Researcher: How does a small protein cover a patch of exposed aromatic and aliphatic side chains while also accommodating the arginines and lysines around it? That is the problem at this site on bacterial very short patch repair endonuclease.

The target is: MDRLTPEERSELMSKIRSKDTKPELIVRKHLHALGFRYRLHPKKLPGHPDICLPKYNTVVFVHGCFWHRHEGCKIATTPKSNVEFWETKFRRNVERDLRVREQLEQLGWRVLVVWECELKTRLPSLPDEIRDSS

The starting minibinder is: QLSLADVTEEMFMEMMRLYMKRSGFGEESAAQFMRLMLDLFGDDDEEALENMLEMMLEFLRNQ

In silico complex, binder last:
Amino acid sequence: MDRLTPEERSELMSKIRSKDTKPELIVRKHLHALGFRYRLHPKKLPGHPDICLPKYNTVVFVHGCFWHRHEGCKIATTPKSNVEFWETKFRRNVERDLRVREQLEQLGWRVLVVWECELKTRLPSLPDEIRDSS
Amino acid sequence: QLSLADVTEEMFMEMMRLYMKRSGFGEESAAQFMRLMLDLFGDDDEEALENMLEMMLEFLRNQ
């Protein structure tokens, strides 16, 4: 295999450094169409939430089920080799998600999670969940 | 502490195959996989990154 050209490397790294995912964009477009004002990737908040809605004291995470280990989800499969290595890393990721939620809640934020596998069923109710902050 | 340098070629290819089965085979899915790997491991080891980029591109070329 030939090594990457400088142009190939530059283009690839640009795509890798993108912060938005397709499920995240879908949620963002949905809320924008309904008139919600939000901030993207607020840098000062724990966990860098995908969507921040200060008016409602609410942050939204859009989780890929594979990486965030959605409980009971068929998408959250585990590799067949090097199982302990990957399960240890997945467990650390889950523990980090729990810590981030706690930190955000201690700062006064309500934390909502939208799982990629539940995107279609969750989008219709999400606006009302956000507005019902009390 | 687990880092990107601790991931072998075999481990990387297995994870990439597993991920892309769900996400589709293509350059965009591969870039997403690499982003998630870097987020998961949080490592700035440039040599390990270079090797993984080359493995990802070889995978895409072979389907």

Modeller: Every structure and binding outcome here is a computed prediction, with nothing measured experimentally. Each trial is compared with the parent sequence, meaning the best design up to that point.

Researcher: What does Glu54→Asp do in the binder's third helix?

Modeller: It ranks about level, so the parent sequence stays. Glu54 lies against target Arg3 and forms a salt bridge with it, whereas the shorter Asp pairs with target Arg9. Binder Glu50 also loses its bridge to Arg3. The new pairing may offset those losses.

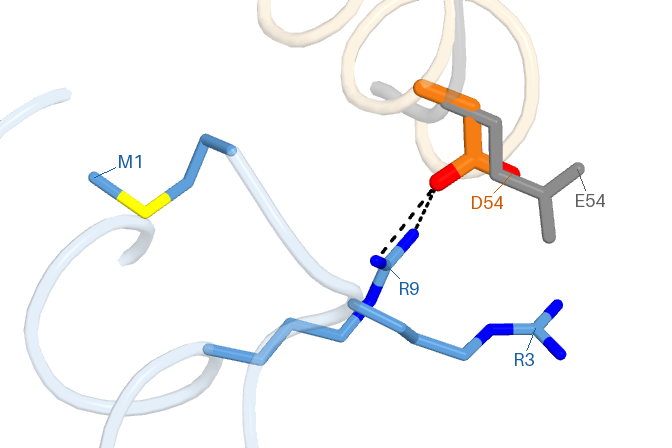
Glu54→Asp, with the old side chain gray, the new one orange, and target Met1, Arg3 and Arg9 blue. Each close-up shows one of several predicted models, with close polar atoms joined by dashes; the text follows the consensus of the predictions, so the two can differ.

Researcher: And Val7→Ile with Leu53→Ser?

Modeller: That variant is a poorer predicted binder and is set aside. In the parent sequence, loop residue Val7 touches target Phe85, and Leu53 covers target Leu12 and Met13. The variant has no reliable placement. Small, polar serine may leave that greasy patch uncovered, but the two effects cannot be separated.

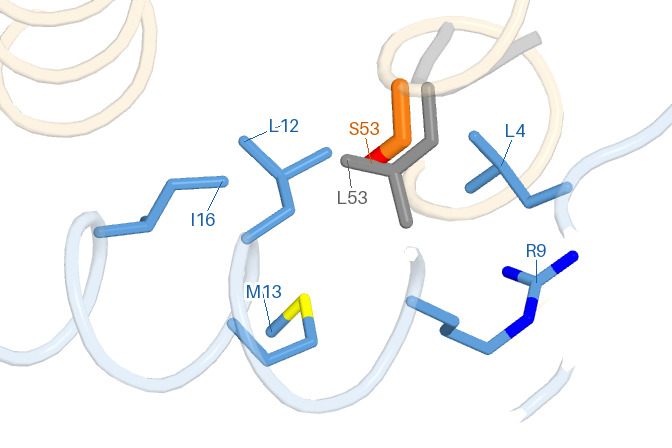
Leu53→Ser near target Arg9, Leu12, Met13 and Ile16.

Researcher: How about Gln1→Phe with Met11→Tyr?

Modeller: The pair ranks lower. Binder Gln1 only grazes target Arg92, while Met11, in the first helix, nestles against target Asn82, Phe85 and Trp86. The new contacts are uncertain, though a rigid ring might fit less easily there than flexible methionine.

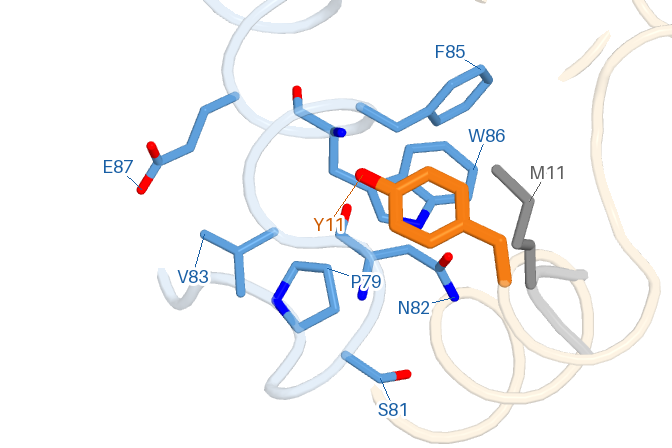
Met11→Tyr, laid onto the parent sequence's pose, beside target Asn82, Phe85 and Trp86.

Researcher: What comes of Leu2→Pro with Leu49→Glu?

Modeller: Together they are predicted to strengthen binding, and both enter the parent sequence. In the binder's opening loop, Pro2 keeps leucine's contacts with target Phe85, Thr88 and Lys89 and adds a backbone hydrogen bond to Lys89, while binder Leu40 loses its own. In the third helix, position 49 trades packing against target Met13 for a salt bridge to target Arg17. A stiffer loop, better charge matching or both could account for the gain.

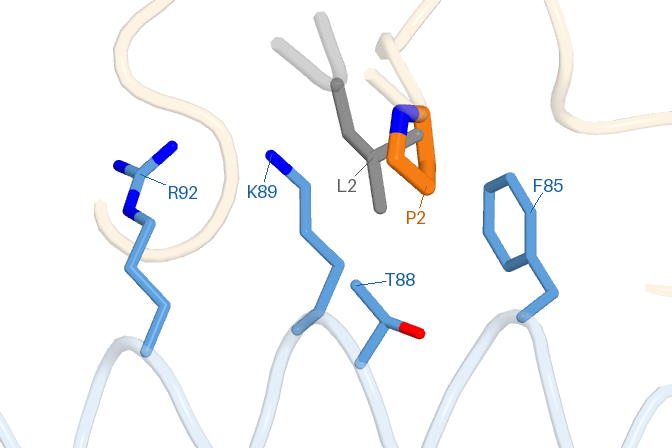
Leu2→Pro beside target Phe85, Thr88, Lys89 and Arg92.

Researcher: What about Met11→His with Leu38→Glu?

Modeller: This is far inferior by the score, and no dependable complex emerges. Histidine brings polarity to where binder Met11 meets the target's aromatic rings. Leu38, in the second helix, only brushes target Met13, Ile16 and Arg17, but a charge there could also contribute.

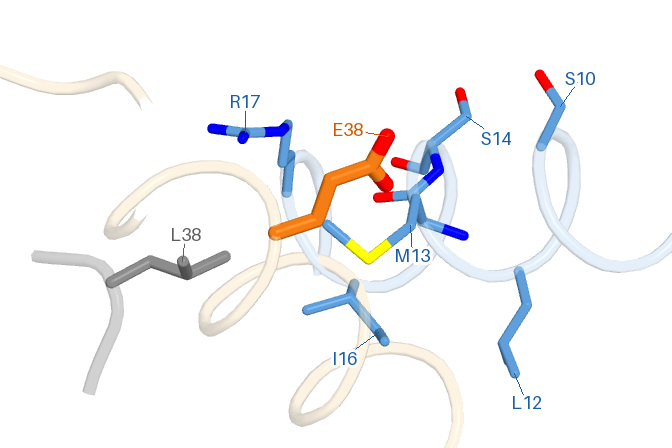
Leu38→Glu, overlaid on the parent sequence's pose, near target Met13, Ile16 and Arg17.

Researcher: And Met11→Asp alone?

Modeller: It is predicted to bind far more weakly, which isolates position 11 as important. Its placement is unresolved. Aspartate probably lacks the reach to cover target Phe85 and Trp86, and stripping water from its charge would be costly.

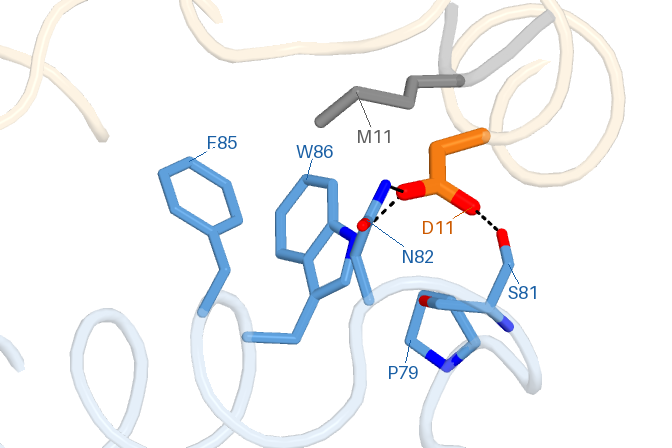
Met11→Asp with target Asn82, Phe85 and Trp86.

Researcher: How does Met34→His with Leu40→Glu fare in the second helix?

Modeller: It ranks much lower. Binder Met34 rests on target Ile16, and Leu40 sits among target Trp67, Trp86, Lys89, Phe90 and Asn93. The variant cannot be placed with confidence. Both changes put polar groups into largely nonpolar surroundings, so either could be responsible.

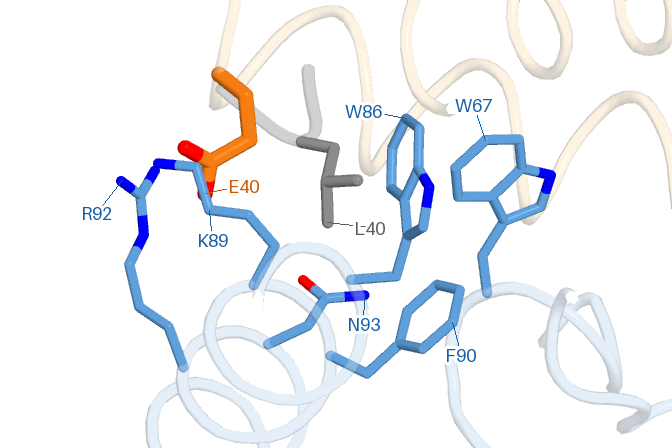
Leu40→Glu, laid onto the parent sequence's pose, among target Trp67, Trp86, Lys89 and Phe90.

Researcher: What of Glu14→Tyr with Met15→Glu in the first helix?

Modeller: They make a much poorer predicted binder, with no trustworthy pose. Binder Glu14 hydrogen bonds to target Ser81 and to the backbone of Lys80 and Ser81, while Met15 contacts target Phe66, Trp67, Pro79 and Trp86. The changes plausibly remove a carboxylate from where it has partners and put one among rings.

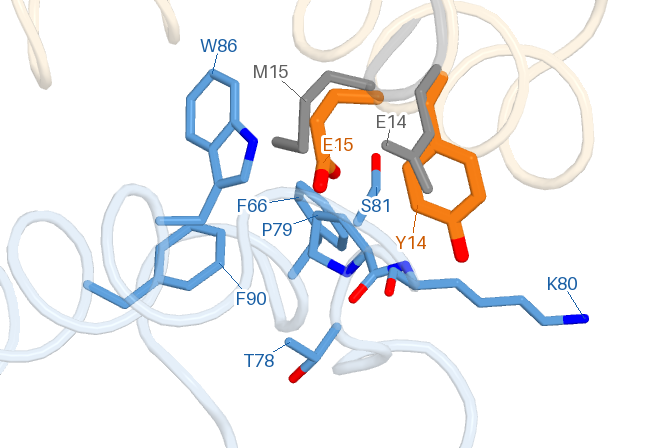
Glu14→Tyr and Met15→Glu, overlaid on the parent sequence's pose, near target Phe66, Pro79, Lys80, Ser81 and Trp86.

Researcher: And Gln32→Ser with Leu40→Phe?

Modeller: This variant is superior by the score and becomes the parent sequence. In the second helix, Ser32 gives up glutamine's contact with target Lys19 and finds no steady partner. Phe40 keeps leucine's neighbours, including target Trp67, Trp86 and Phe90, and adds a backbone hydrogen bond to target Asn93. Fuller packing of that aromatic cluster is a plausible reason, although neither change appears alone.

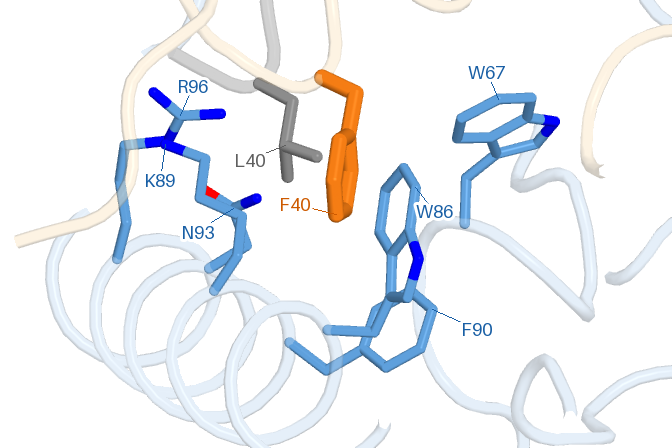
Leu40→Phe among target Trp67, Trp86, Phe90 and Asn93.

Researcher: What happens with Glu14→Met and Leu53→Ile?

Modeller: They are predicted to weaken binding greatly. The binder adopts a different pose: Met14 has no lasting contact in place of glutamate's hydrogen bonds, and position 53 leaves target Arg9, Leu12 and Met13 for Phe66 and Trp67. Losing a polar anchor or adding a β-branched side chain could favor that rearrangement.

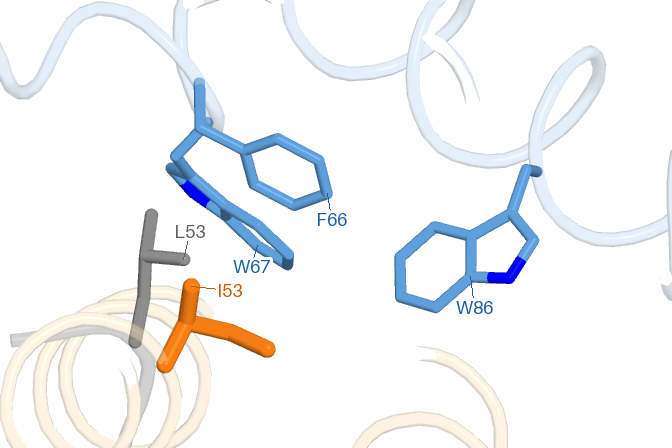
Leu53→Ile, with the old binder laid onto the new pose, near target Phe66, Trp67 and Trp86.

Researcher: How about Glu14→Ile with Phe33→Arg?

Modeller: The result ranks far lower, and its geometry is uncertain. Isoleucine's side chain cannot hydrogen bond to the target's Lys80 and Ser81, and arginine puts a charge where binder Phe33, in the second helix, meets target Trp67. Either might explain the drop.

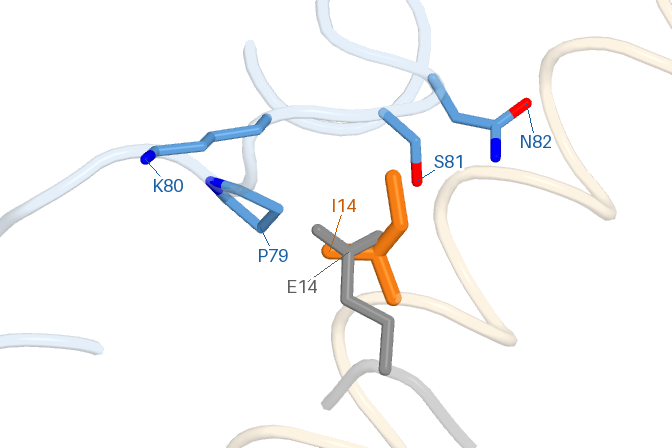
Glu14→Ile, laid onto the parent sequence's pose, beside target Pro79, Lys80 and Ser81.

Researcher: And Asp6→Ala with Glu49→Asp?

Modeller: That pair is greatly inferior by the score. Binder loop residue Asp6 leans on target Phe85, while Glu49 touches target Met13 and pairs with Arg17. Both side chains become shorter and may fall out of reach, but without a credible pose this remains a guess.

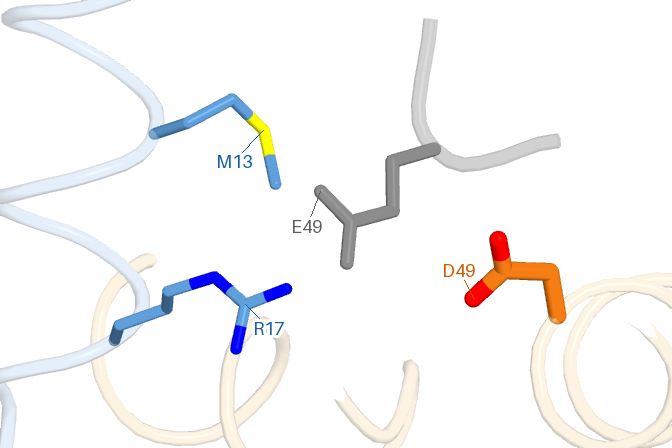
Glu49→Asp, overlaid on the parent sequence's pose, with target Met13 and Arg17.

Researcher: What does Met37→Ile do by itself in the second helix?

Modeller: It gives a far poorer predicted binder. Both side chains contact target Trp67, so the local contacts do not explain it. Elsewhere, binder Glu14 loses its hydrogen bonds to the backbone of target Lys80 and Ser81, suggesting that branched isoleucine alters how the binder sits.

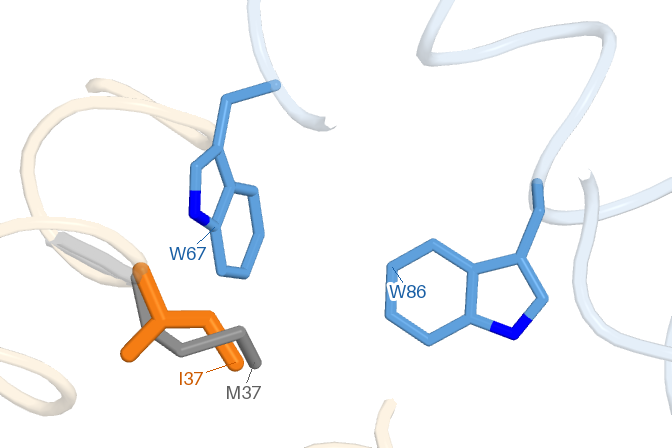
Met37→Ile beside target Trp67 and Trp86.

Researcher: What about Arg35→Val with Leu38→Met?

Modeller: This variant is predicted to bind much more weakly. Binder Arg35 lies along target Ile16, Arg17 and Lys19, hydrogen bonds to the Lys19 backbone and forms a salt bridge with target Glu24. Valine retains only the Ile16 contact, and Met38 stays as peripheral as leucine. The pose shifts, and binder Glu50 loses its bridge to target Arg9. Losing arginine seems the likelier cause, though it is not isolated.

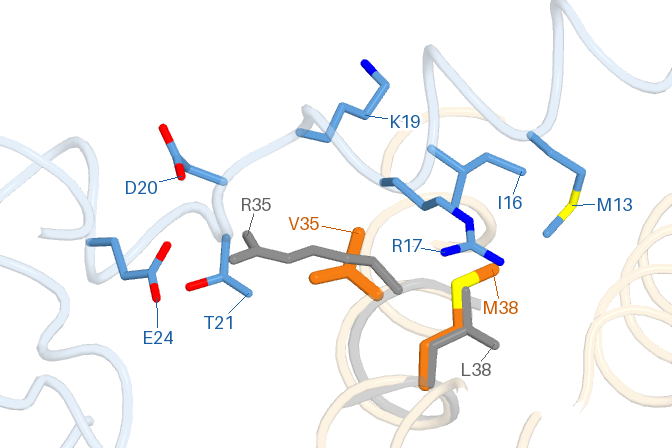
Arg35→Val and Leu38→Met near target Met13, Ile16, Arg17, Lys19 and Glu24.

Researcher: And Met34→Leu alone?

Modeller: It ranks higher and is carried into the parent sequence. Leucine rests on target Ile16 just as methionine does. Binder Phe40 gains a backbone hydrogen bond to target Lys89, while Glu49 stops touching target Met13. Leucine favors helices and is less flexible, so it may seat this helix better.

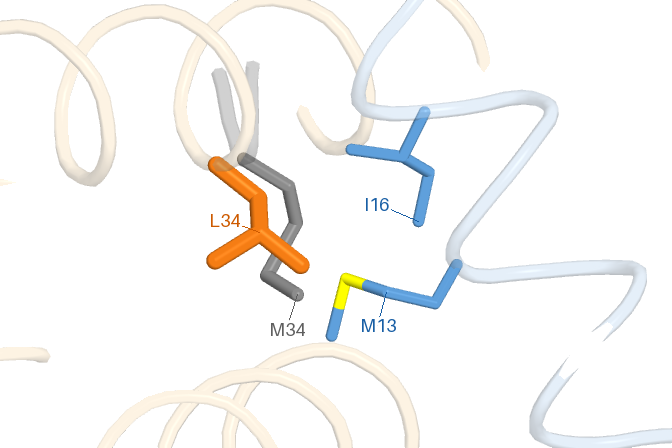
Met34→Leu beside target Met13 and Ile16.

Researcher: How does Ser32→Trp with Glu50→Ser fare?

Modeller: It ranks far lower and is not kept. Binder Ser32 scarcely reaches target Lys19, whereas tryptophan contacts target Thr21, Pro23, His63, Gly64 and Glu116. Position 50 switches from packing against target Arg9 to hydrogen bonding with it. Despite other new contacts, binder Leu18 loses target Phe66, binder Tyr19 loses target Trp67, and binder Glu28 loses its bridge to target Lys19. The gains may come at the expense of central packing.

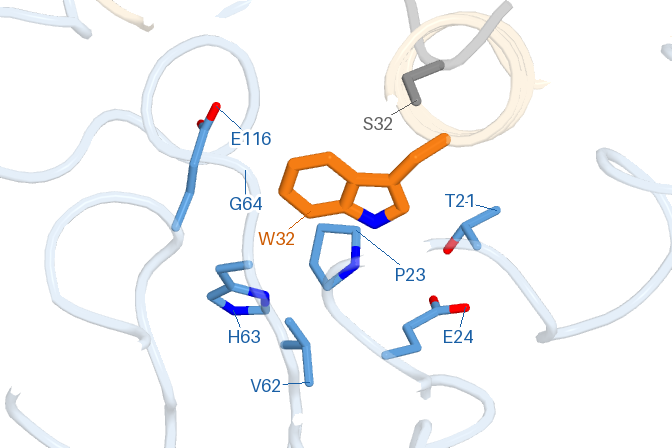
Ser32→Trp among target Thr21, Pro23, His63, Gly64 and Glu116.

Researcher: Which design is best overall?

Modeller: The one carrying Leu2→Pro, Gln32→Ser, Met34→Leu, Leu40→Phe and Leu49→Glu. It ranks far higher than the start, and its interface is confidently predicted.

Its sequence is: QPSLADVTEEMFMEMMRLYMKRSGFGEESAASFLRLMLDFFGDDDEEAEENMLEMMLEFLRNQ

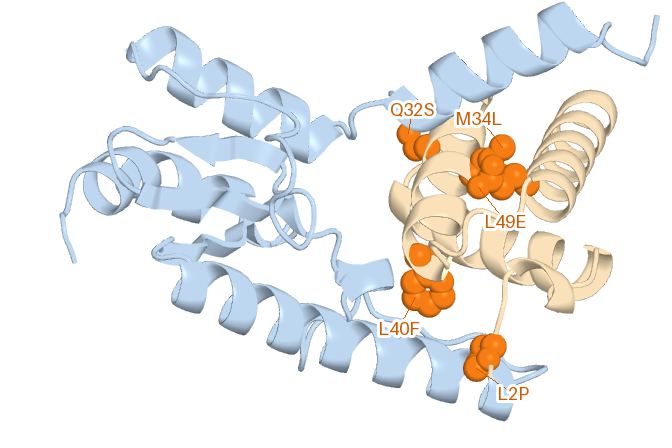
The final complex, with the target pale blue, the binder pale orange and side chains that differ from the start as orange spheres.

Researcher: So what does this target want from a binder?

Modeller: The predictions favor nonpolar cover for the target's aromatic patch, supplied by binder Met11, Met15, Phe33, Met37 and Phe40, with binder Leu34 on target Ile16 and Leu53 on target Leu12 and Met13. Around that core, they favor polar side chains with specific partners: binder Glu14 for target Lys80 and Ser81, Arg35 for target Lys19 and Glu24, and Glu49 for target Arg17. Proline fits at binder position 2.

The clearest evidence is at binder positions 11, 34 and 37, where single changes move the ranking; the rest comes from paired changes. The predictions argue against charges in the nonpolar core, isoleucine at 37, removing or shortening the polar anchors, and adding bulk at the rim that displaces central contacts.